The target was a DUF5659 domain-containing protein from a marine sediment metagenome.

Target sequence: MNMNNKDTFSTSDLPLATFLYASGILLEEIQDIPNEYRKKVFVFSIPPDELLADFQSGNAHINVLALNNAQNTLKGLVNQR

Starting minibinder sequence: MSPEEEERRWFLEQQAATFFFGVRHGLETEEDRQILIAMGEENMAEYEEMGMTELYNRVSQTVEALKNA

Here is the predicted structure of the unmutated complex.
């Protein structure tokens, strides 16, 4: 059963969003930023702390195929809205 | 420029950052190299269509480096 008050992790940084998606983190929704119609917010389930730390520290490694597939998926979702 | 075109330009700018992230953090094998080249070339086609010359040039330089490594 899904609850609307569930804690989430949000980002407008597409490289981070693509990394999280490629790493298997559930994308819950995409939101528009009020008064900034050109930008999107990607809302994910809370990722493991270590995954975020790896990205932020520049120590992340990613499977390139998964990254490319994630980018294409996110592009499709944004374009269909 | 339409709101839809502005949104597409924003997304395309972010795609370049994703491509550079992949080059920096994902390149391990020749198969990875080929996937990254394809990603960059697809991005370049979009940048050319949208007239995003500076971004086209930056991505093109990286794609050429990948091809010549």
């Amino acid at each position: 059963m899904n609850m609307n008050n569930k804690d989430t992790f949000s980002t407008s940084d597409l490289p981070l969003a693509t990394f999280l998606y490629a790493s298997g983190i559930l994308l819950e929704e995409i939101q528009d930023i009020p008064n900034e119609y050109r930008k999107k917010v990607f809302v994910f389930s809370i990722p493991p702390d270590e995954l975020l730390a790896d990205f932020q520290s520049g120590n992340a490694h990613i499977n390139v195929l998964a990254l490319n597939n994630a980018q294409n998926t996110l592009k499709g979702l944004v374009n269909q809205r | 420029m339409s709101p839809e075109e502005e949104e597409r330009r924003w997304f395309l700018e972010q795609q370049a950052a994703t491509f550079f992230f992949g080059v920096r953090h994902g390149l391990e094998t020749e198969e990875d190299r080929q996937i990254l080249i394809a990603m960059g070339e697809e991005n370049m086609a979009e940048y050319e269509e949208m007239g995003m010359t500076e971004l086209y040039n930056r991505v093109s330089q990286t794609v050429e480096a990948l091809k010549n490594a």

All structures and outcomes described here were computed, and none was confirmed by experiment.

Trial 1, F11->L in the binder's first helix, was predicted to be harmless. The phenylalanine had rested against target L14, K75 and V78, whereas the smaller leucine reached only V78. Binder E46 lost its salt bridge to target K75, while binder Q15 gained a hydrogen bond to that lysine. The aromatic ring appeared dispensable, but the starting design remained the incumbent.

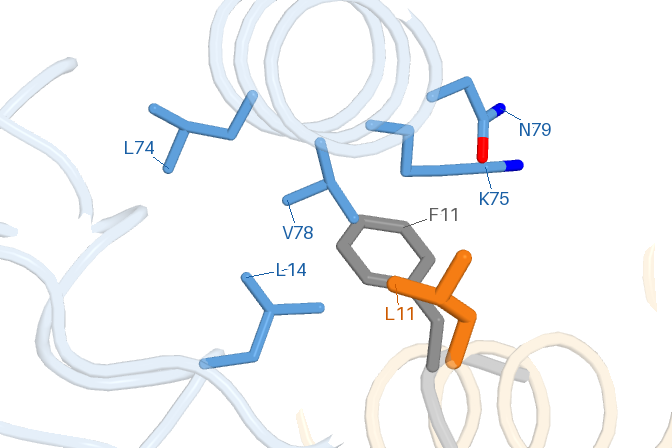
F11->L near target L14, K75 and V78, with the old side chain in gray, the new one in orange and target residues in blue. These views use one predicted model apiece and draw its polar contacts as dashes; the discussion ignores those that don't recur across predictions.

Trial 2 made the loop mutation E28->R, which left predicted binding about level. The glutamate had touched and hydrogen-bonded to target H61, and the arginine found no lasting partner. That exchange cost little, suggesting that the bond was peripheral. The mutation was not kept.

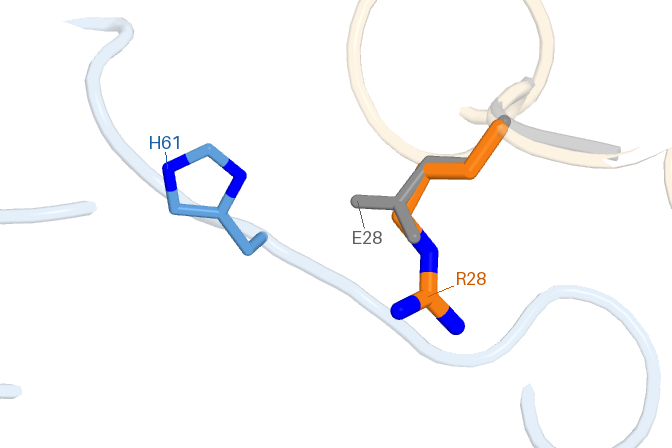
E28->R beside target H61.

Trial 3 paired F21->W with L27->V and underperformed the incumbent in silico. In the first helix, tryptophan kept the phenylalanine's contacts with target F19, F55 and I62 and added A60 and L67. In the loop, valine gave up a marginal contact with target V64, and binder H25 lost its backbone hydrogen bond to target I62. That loss may have outweighed the extra packing, though neither mutation could be blamed individually.

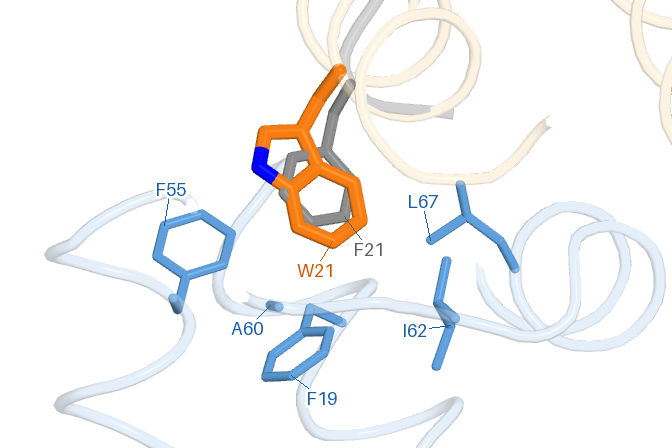
F21->W among target F19, F55, A60, I62 and L67.

In trial 4, E6->L with F11->L made no appreciable difference in silico. L6 abandoned the glutamate's salt bridge and packing with target R38, and L11 retained only target K75. Binder Q14 gained a hydrogen bond to the backbone of target L14. The salt bridge seemed expendable, and the incumbent stood.

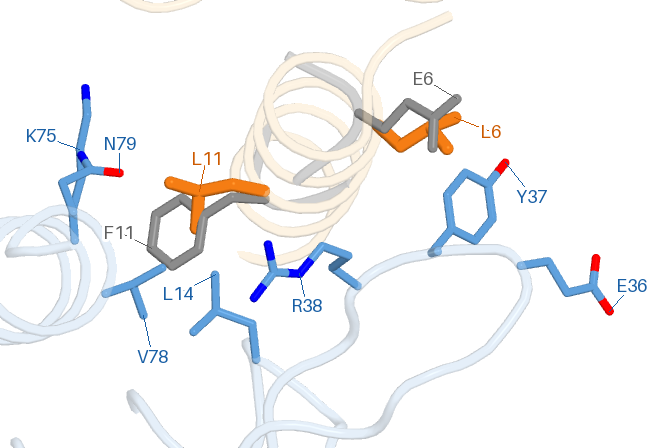
E6->L and F11->L with target R38, L14, K75 and V78.

Trial 5 combined L36->Y and E46->D in the second helix and was predicted to weaken binding greatly. L36 had lain against target V64, and E46 had formed a salt bridge with target K75. The variant could not be placed reliably, so its contacts offered no explanation. Crowding by tyrosine was plausible, since trial 1 had lost the same salt bridge without penalty.

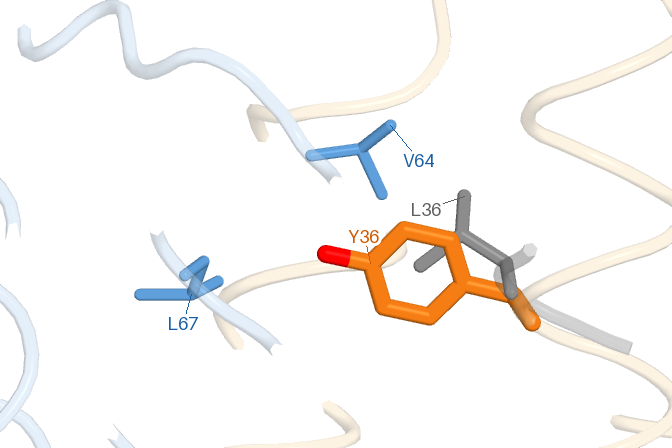
L36->Y near target V64 and L67.

Trial 6, Q14->I with D32->I, underperformed by a wide margin in silico. Binder Q14 had contacted target L14, and binder D32 had contacted target V64. Although isoleucine might seem a natural partner for both, no dependable binding arrangement emerged, and the cause remained unresolved.

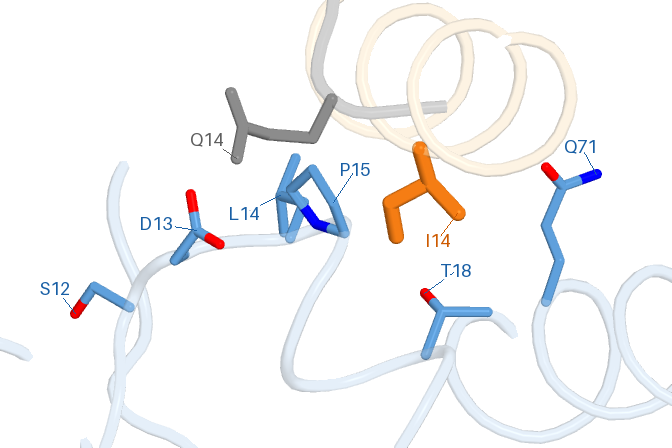
Q14->I near target D13, L14 and P15.

For trial 7, T18->R with N43->Q, the prediction was strongly harmful. Binder T18 had nestled among target T18, L67 and Q71, while binder N43 only grazed Q71. The new complex was too uncertain to interpret, but a long, charged arginine would probably be hard to house in the threonine's partly nonpolar site.

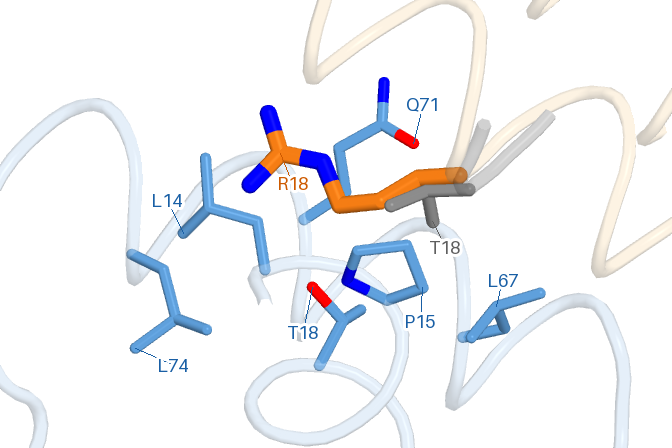
T18->R among target T18, L67 and Q71.

Trial 8 tested T18->Y alone, and it too was predicted to weaken binding sharply, with no trustworthy placement on the target. Here the damage belonged to position 18. The space bounded by target T18, L67 and Q71 probably could not take an aromatic ring.

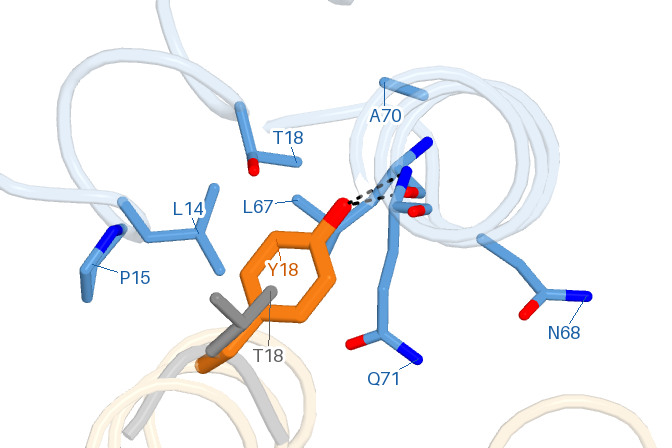
T18->Y among target P15, T18, L67 and Q71.

Trial 9 introduced E7->P, Q14->R, H25->N and E28->Q, together predicted to be harmful. P7 lost the salt bridge to target K40, and proline may also have disturbed the first helix. R14 still touched target L14. N25 kept the backbone hydrogen bond to target I62 but lost the histidine's contacts with G58, A60 and H61, and Q28 also let go of H61. Any of these losses could have contributed.

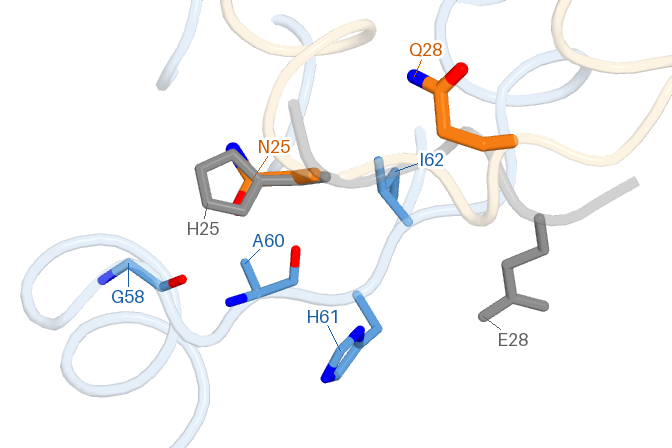
H25->N and E28->Q beside target G58, A60, H61 and I62.

Trial 10, the single mutation Q15->L in the first helix, was predicted to strengthen binding. Glutamine had contacted only target Q71, whereas leucine also reached L14 and K75. A nonpolar side chain probably suited the surface formed by that target leucine and the hydrocarbon stems of its polar neighbors. Binder Q14 gained a hydrogen bond to the target L14 backbone, and binder F21 reached target L67, although the salt bridge from binder E46 disappeared. This design became the incumbent.

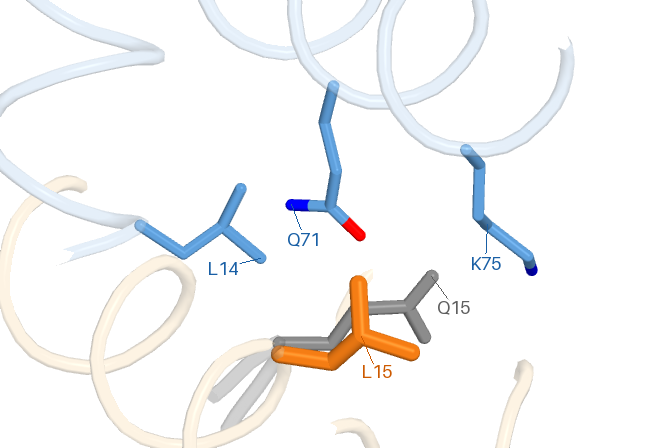
Q15->L against target L14, Q71 and K75.

In trial 11, G26->V underperformed the new incumbent in silico. Glycine had only brushed target I62 and V64, and valine pressed against both as well as N63. However, neighboring binder H25 lost its hydrogen bonds to the backbones of target A60 and I62. The added bulk apparently held the end of the helix away from this target loop.

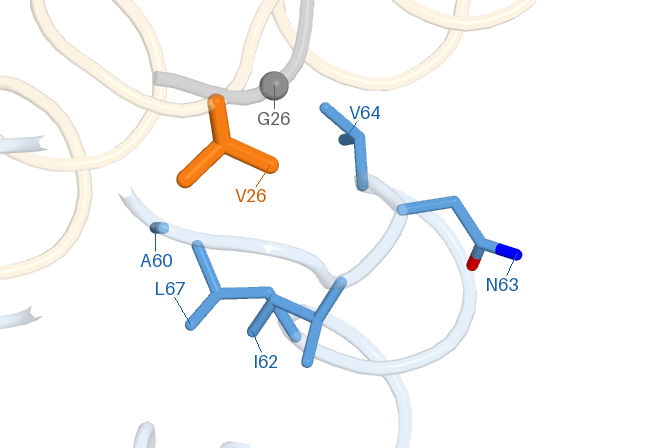
G26->V beside target I62, N63 and V64.

Trial 12 brought together E6->F, T18->L, H25->T and I35->L and was predicted to weaken binding. F6 touched target Y37, as the incumbent's glutamate did, and L18 added target L14 and Q71 to the threonine's contacts. T25 bonded through its backbone to target H61 but lost the links to G58, A60 and I62, while L35 lost target N68. Broader contact at position 18 did not rescue the combination.

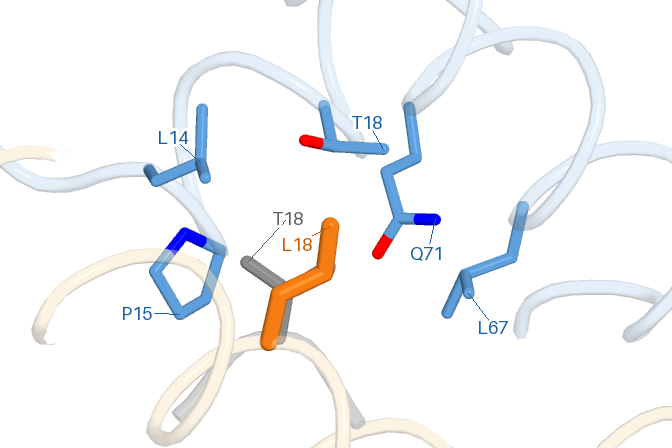
T18->L among target L14, T18, L67 and Q71.

Trial 13, comprising W10->S, F11->W, G22->W and D32->I, was predicted to be very harmful. Binder W10 had covered target S12, K39 and K40, F11 had met target L14, K75 and V78, and G22 and D32 had lain by target V64. No reliable complex was obtained. Removing the broad ring at position 10 and forcing one into glycine's space at 22 were both plausible causes.

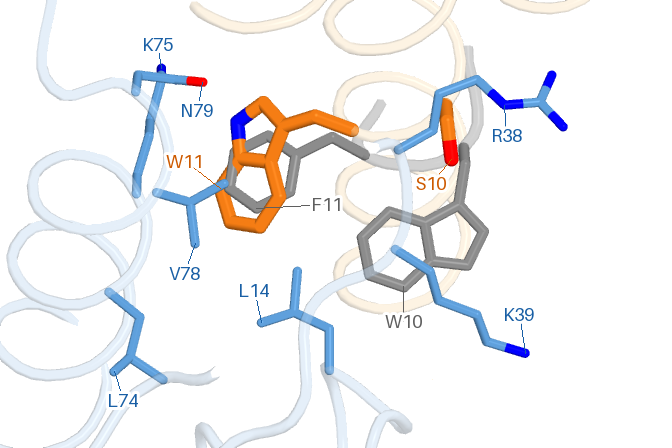
W10->S and F11->W near target K39, L14, K75 and V78.

The mutations of trial 14, E6->L, F11->L, L15->V and Q61->A, underperformed in silico. V15 kept target Q71 and K75 but no longer reached L14. L6 and L11 made only glancing contacts, and binder position 61 stayed off the interface. Because the first two mutations had been harmless in trial 4, the shorter side chain at 15 was the likeliest culprit.

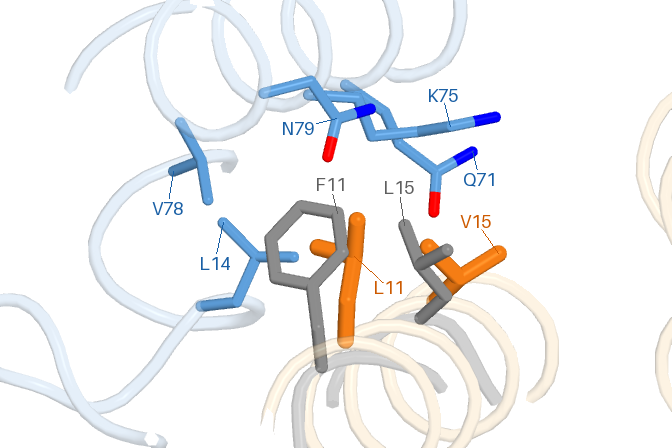
L15->V and F11->L with target L14, Q71, K75 and V78.

Trial 15 applied P3->Y, Q14->I, T18->V and E42->T and was predicted to weaken binding substantially. Y3 made no lasting contact, and V18 kept the threonine's partners. I14 touched target L14 and F42 but lost the hydrogen bond to the L14 backbone, which its side chain could not form. T42 gave up the incumbent's salt bridge to target K75, and binder F11 and L15 both slipped off target L14. The loosened hold around that leucine may have mattered most.

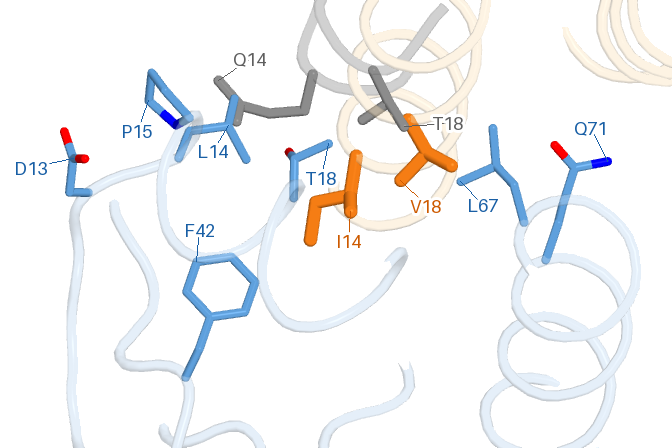
Q14->I and T18->V near target L14, F42, T18 and L67.

With F11->M, L15->Y, F21->M and L36->Q, trial 16 underperformed badly in silico. Y15 and Q36 kept their predecessors' partners, but M11 held only target V78. M21 gained target P15 while losing F19 and A60, and the hydrogen bond from binder Q14 vanished. Flexible methionine may have filled the aromatic-lined pocket less well than a ring, though this was not isolated.

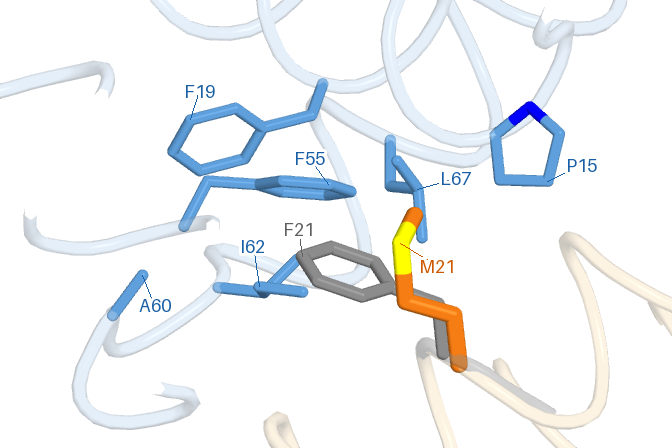
F21->M among target P15, F19, F55, I62 and L67.

Trial 17 carried P3->V, F11->L, F21->I and G26->T, and the predicted harm was large. V3 picked up target Y37, L11 made only faint contacts, and T26 leaned on target V64. I21 touched target P15 and F55 but lost F19, A60, I62 and L67. The salt bridge from binder E7 to target K40 and the hydrogen bond from binder Q14 also went. An underfilled pocket, together with bulk at 26 as in trial 11, could explain the result.

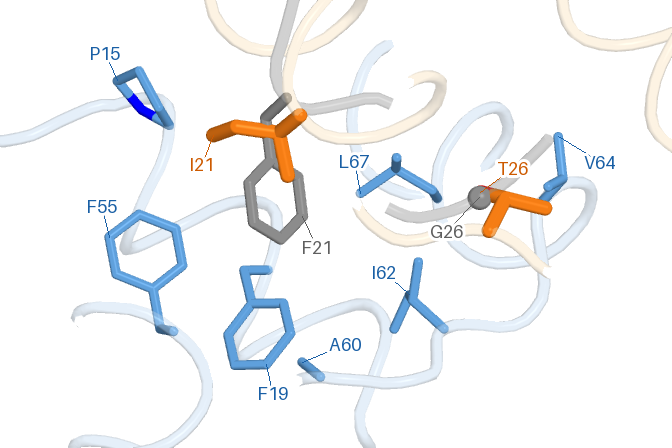
F21->I and G26->T near target P15, F19, F55, I62 and V64.

Trial 18, E6->A with F21->W, outperformed the incumbent in silico. Alanine dropped the contact with target Y37, while tryptophan kept target F19, F55, A60, I62 and L67 and added P15. Binder N43 also gained a hydrogen bond to target K75. Fuller packing of the pocket was the likely benefit, but it depended on context: the same tryptophan had underperformed in trial 3, accompanied by L27->V and without L15. Both mutations were carried forward.

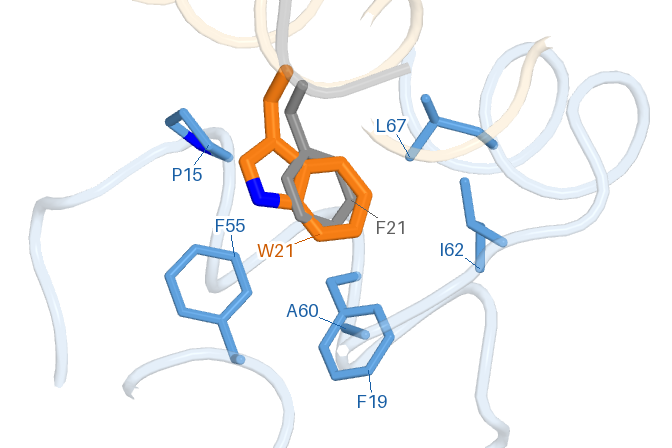
F21->W among target P15, F19, F55, A60, I62 and L67.

Trial 19 added E4->K, F11->L, H25->N and M39->I, a set predicted to be helpful. K4 came just within reach of target N79 and R81, L11 kept target K75 and V78 but not L14, and I39 preserved the contact with target N68. N25 lost target G58 yet, unlike in trial 9, retained the hydrogen bonds to A60, H61 and I62. Binder P3, E7 and W10 gained target Y37, V78 and R38 respectively, while binder E42 and N43 released target K75. The start of the first helix may have seated better, but no single mutation could be credited. All were kept.

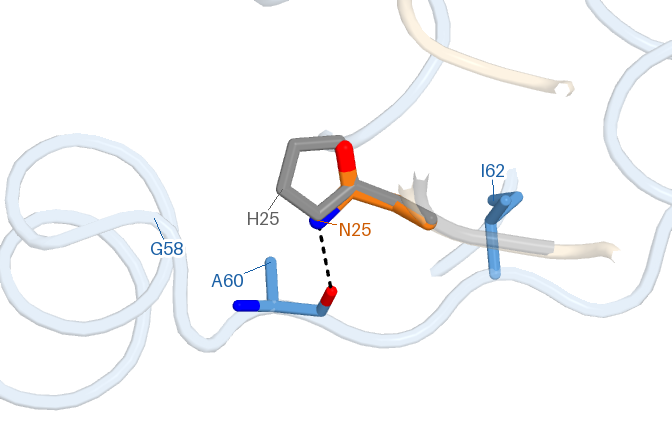
H25->N beside target G58, A60 and I62.

The design from trial 19 was the best overall. It carried E4->K, E6->A, F11->L, Q15->L, F21->W, H25->N and M39->I, had a confidently predicted interface, and far outperformed the starting design in silico.

Final sequence: MSPKEAERRWLLEQLAATFFWGVRNGLETEEDRQILIAIGEENMAEYEEMGMTELYNRVSQTVEALKNA

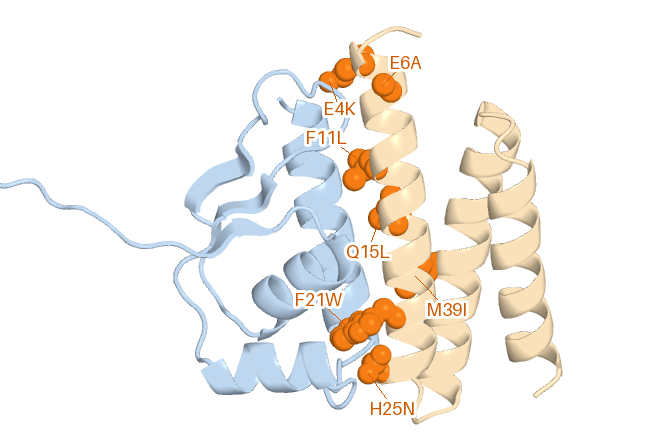
The final complex, with the target in pale blue, the binder in pale orange and the side chains that differ from the start as orange spheres.

The predictions favored an interface carried mainly by the binder's first helix. They favored an aromatic ring at 21, tryptophan in the best design, in the pocket of target P15, F19, F55, A60, I62 and L67. They also favored leucine at 15 against target L14, Q71 and K75, the only gain traced to a single mutation. Between these sat a small threonine at 18, and every design that replaced it underperformed. Position 11 accepted phenylalanine or leucine beside target K75 and V78.

The favored polar contacts were largely with the target's backbone: glutamine at 14 bonded to target L14, and histidine or asparagine at 25 bonded along target A60 to I62, with glycine at 26 leaving room. The best design also retained W10 over target R38 to K40, E7 paired with target K40, and aliphatic side chains at 35, 36 and 39 along target V64, L65 and N68, although none of these was tested alone. The charged contacts from binder positions 6, 28 and 46 appeared dispensable.

The clearest things to avoid, by these predictions, were a bulky side chain at 18 and a branched one at 26. Nonaromatic residues at 21, valine at 15 and isoleucine at 14 or 32 were also suspect, on the weaker evidence of combined mutations.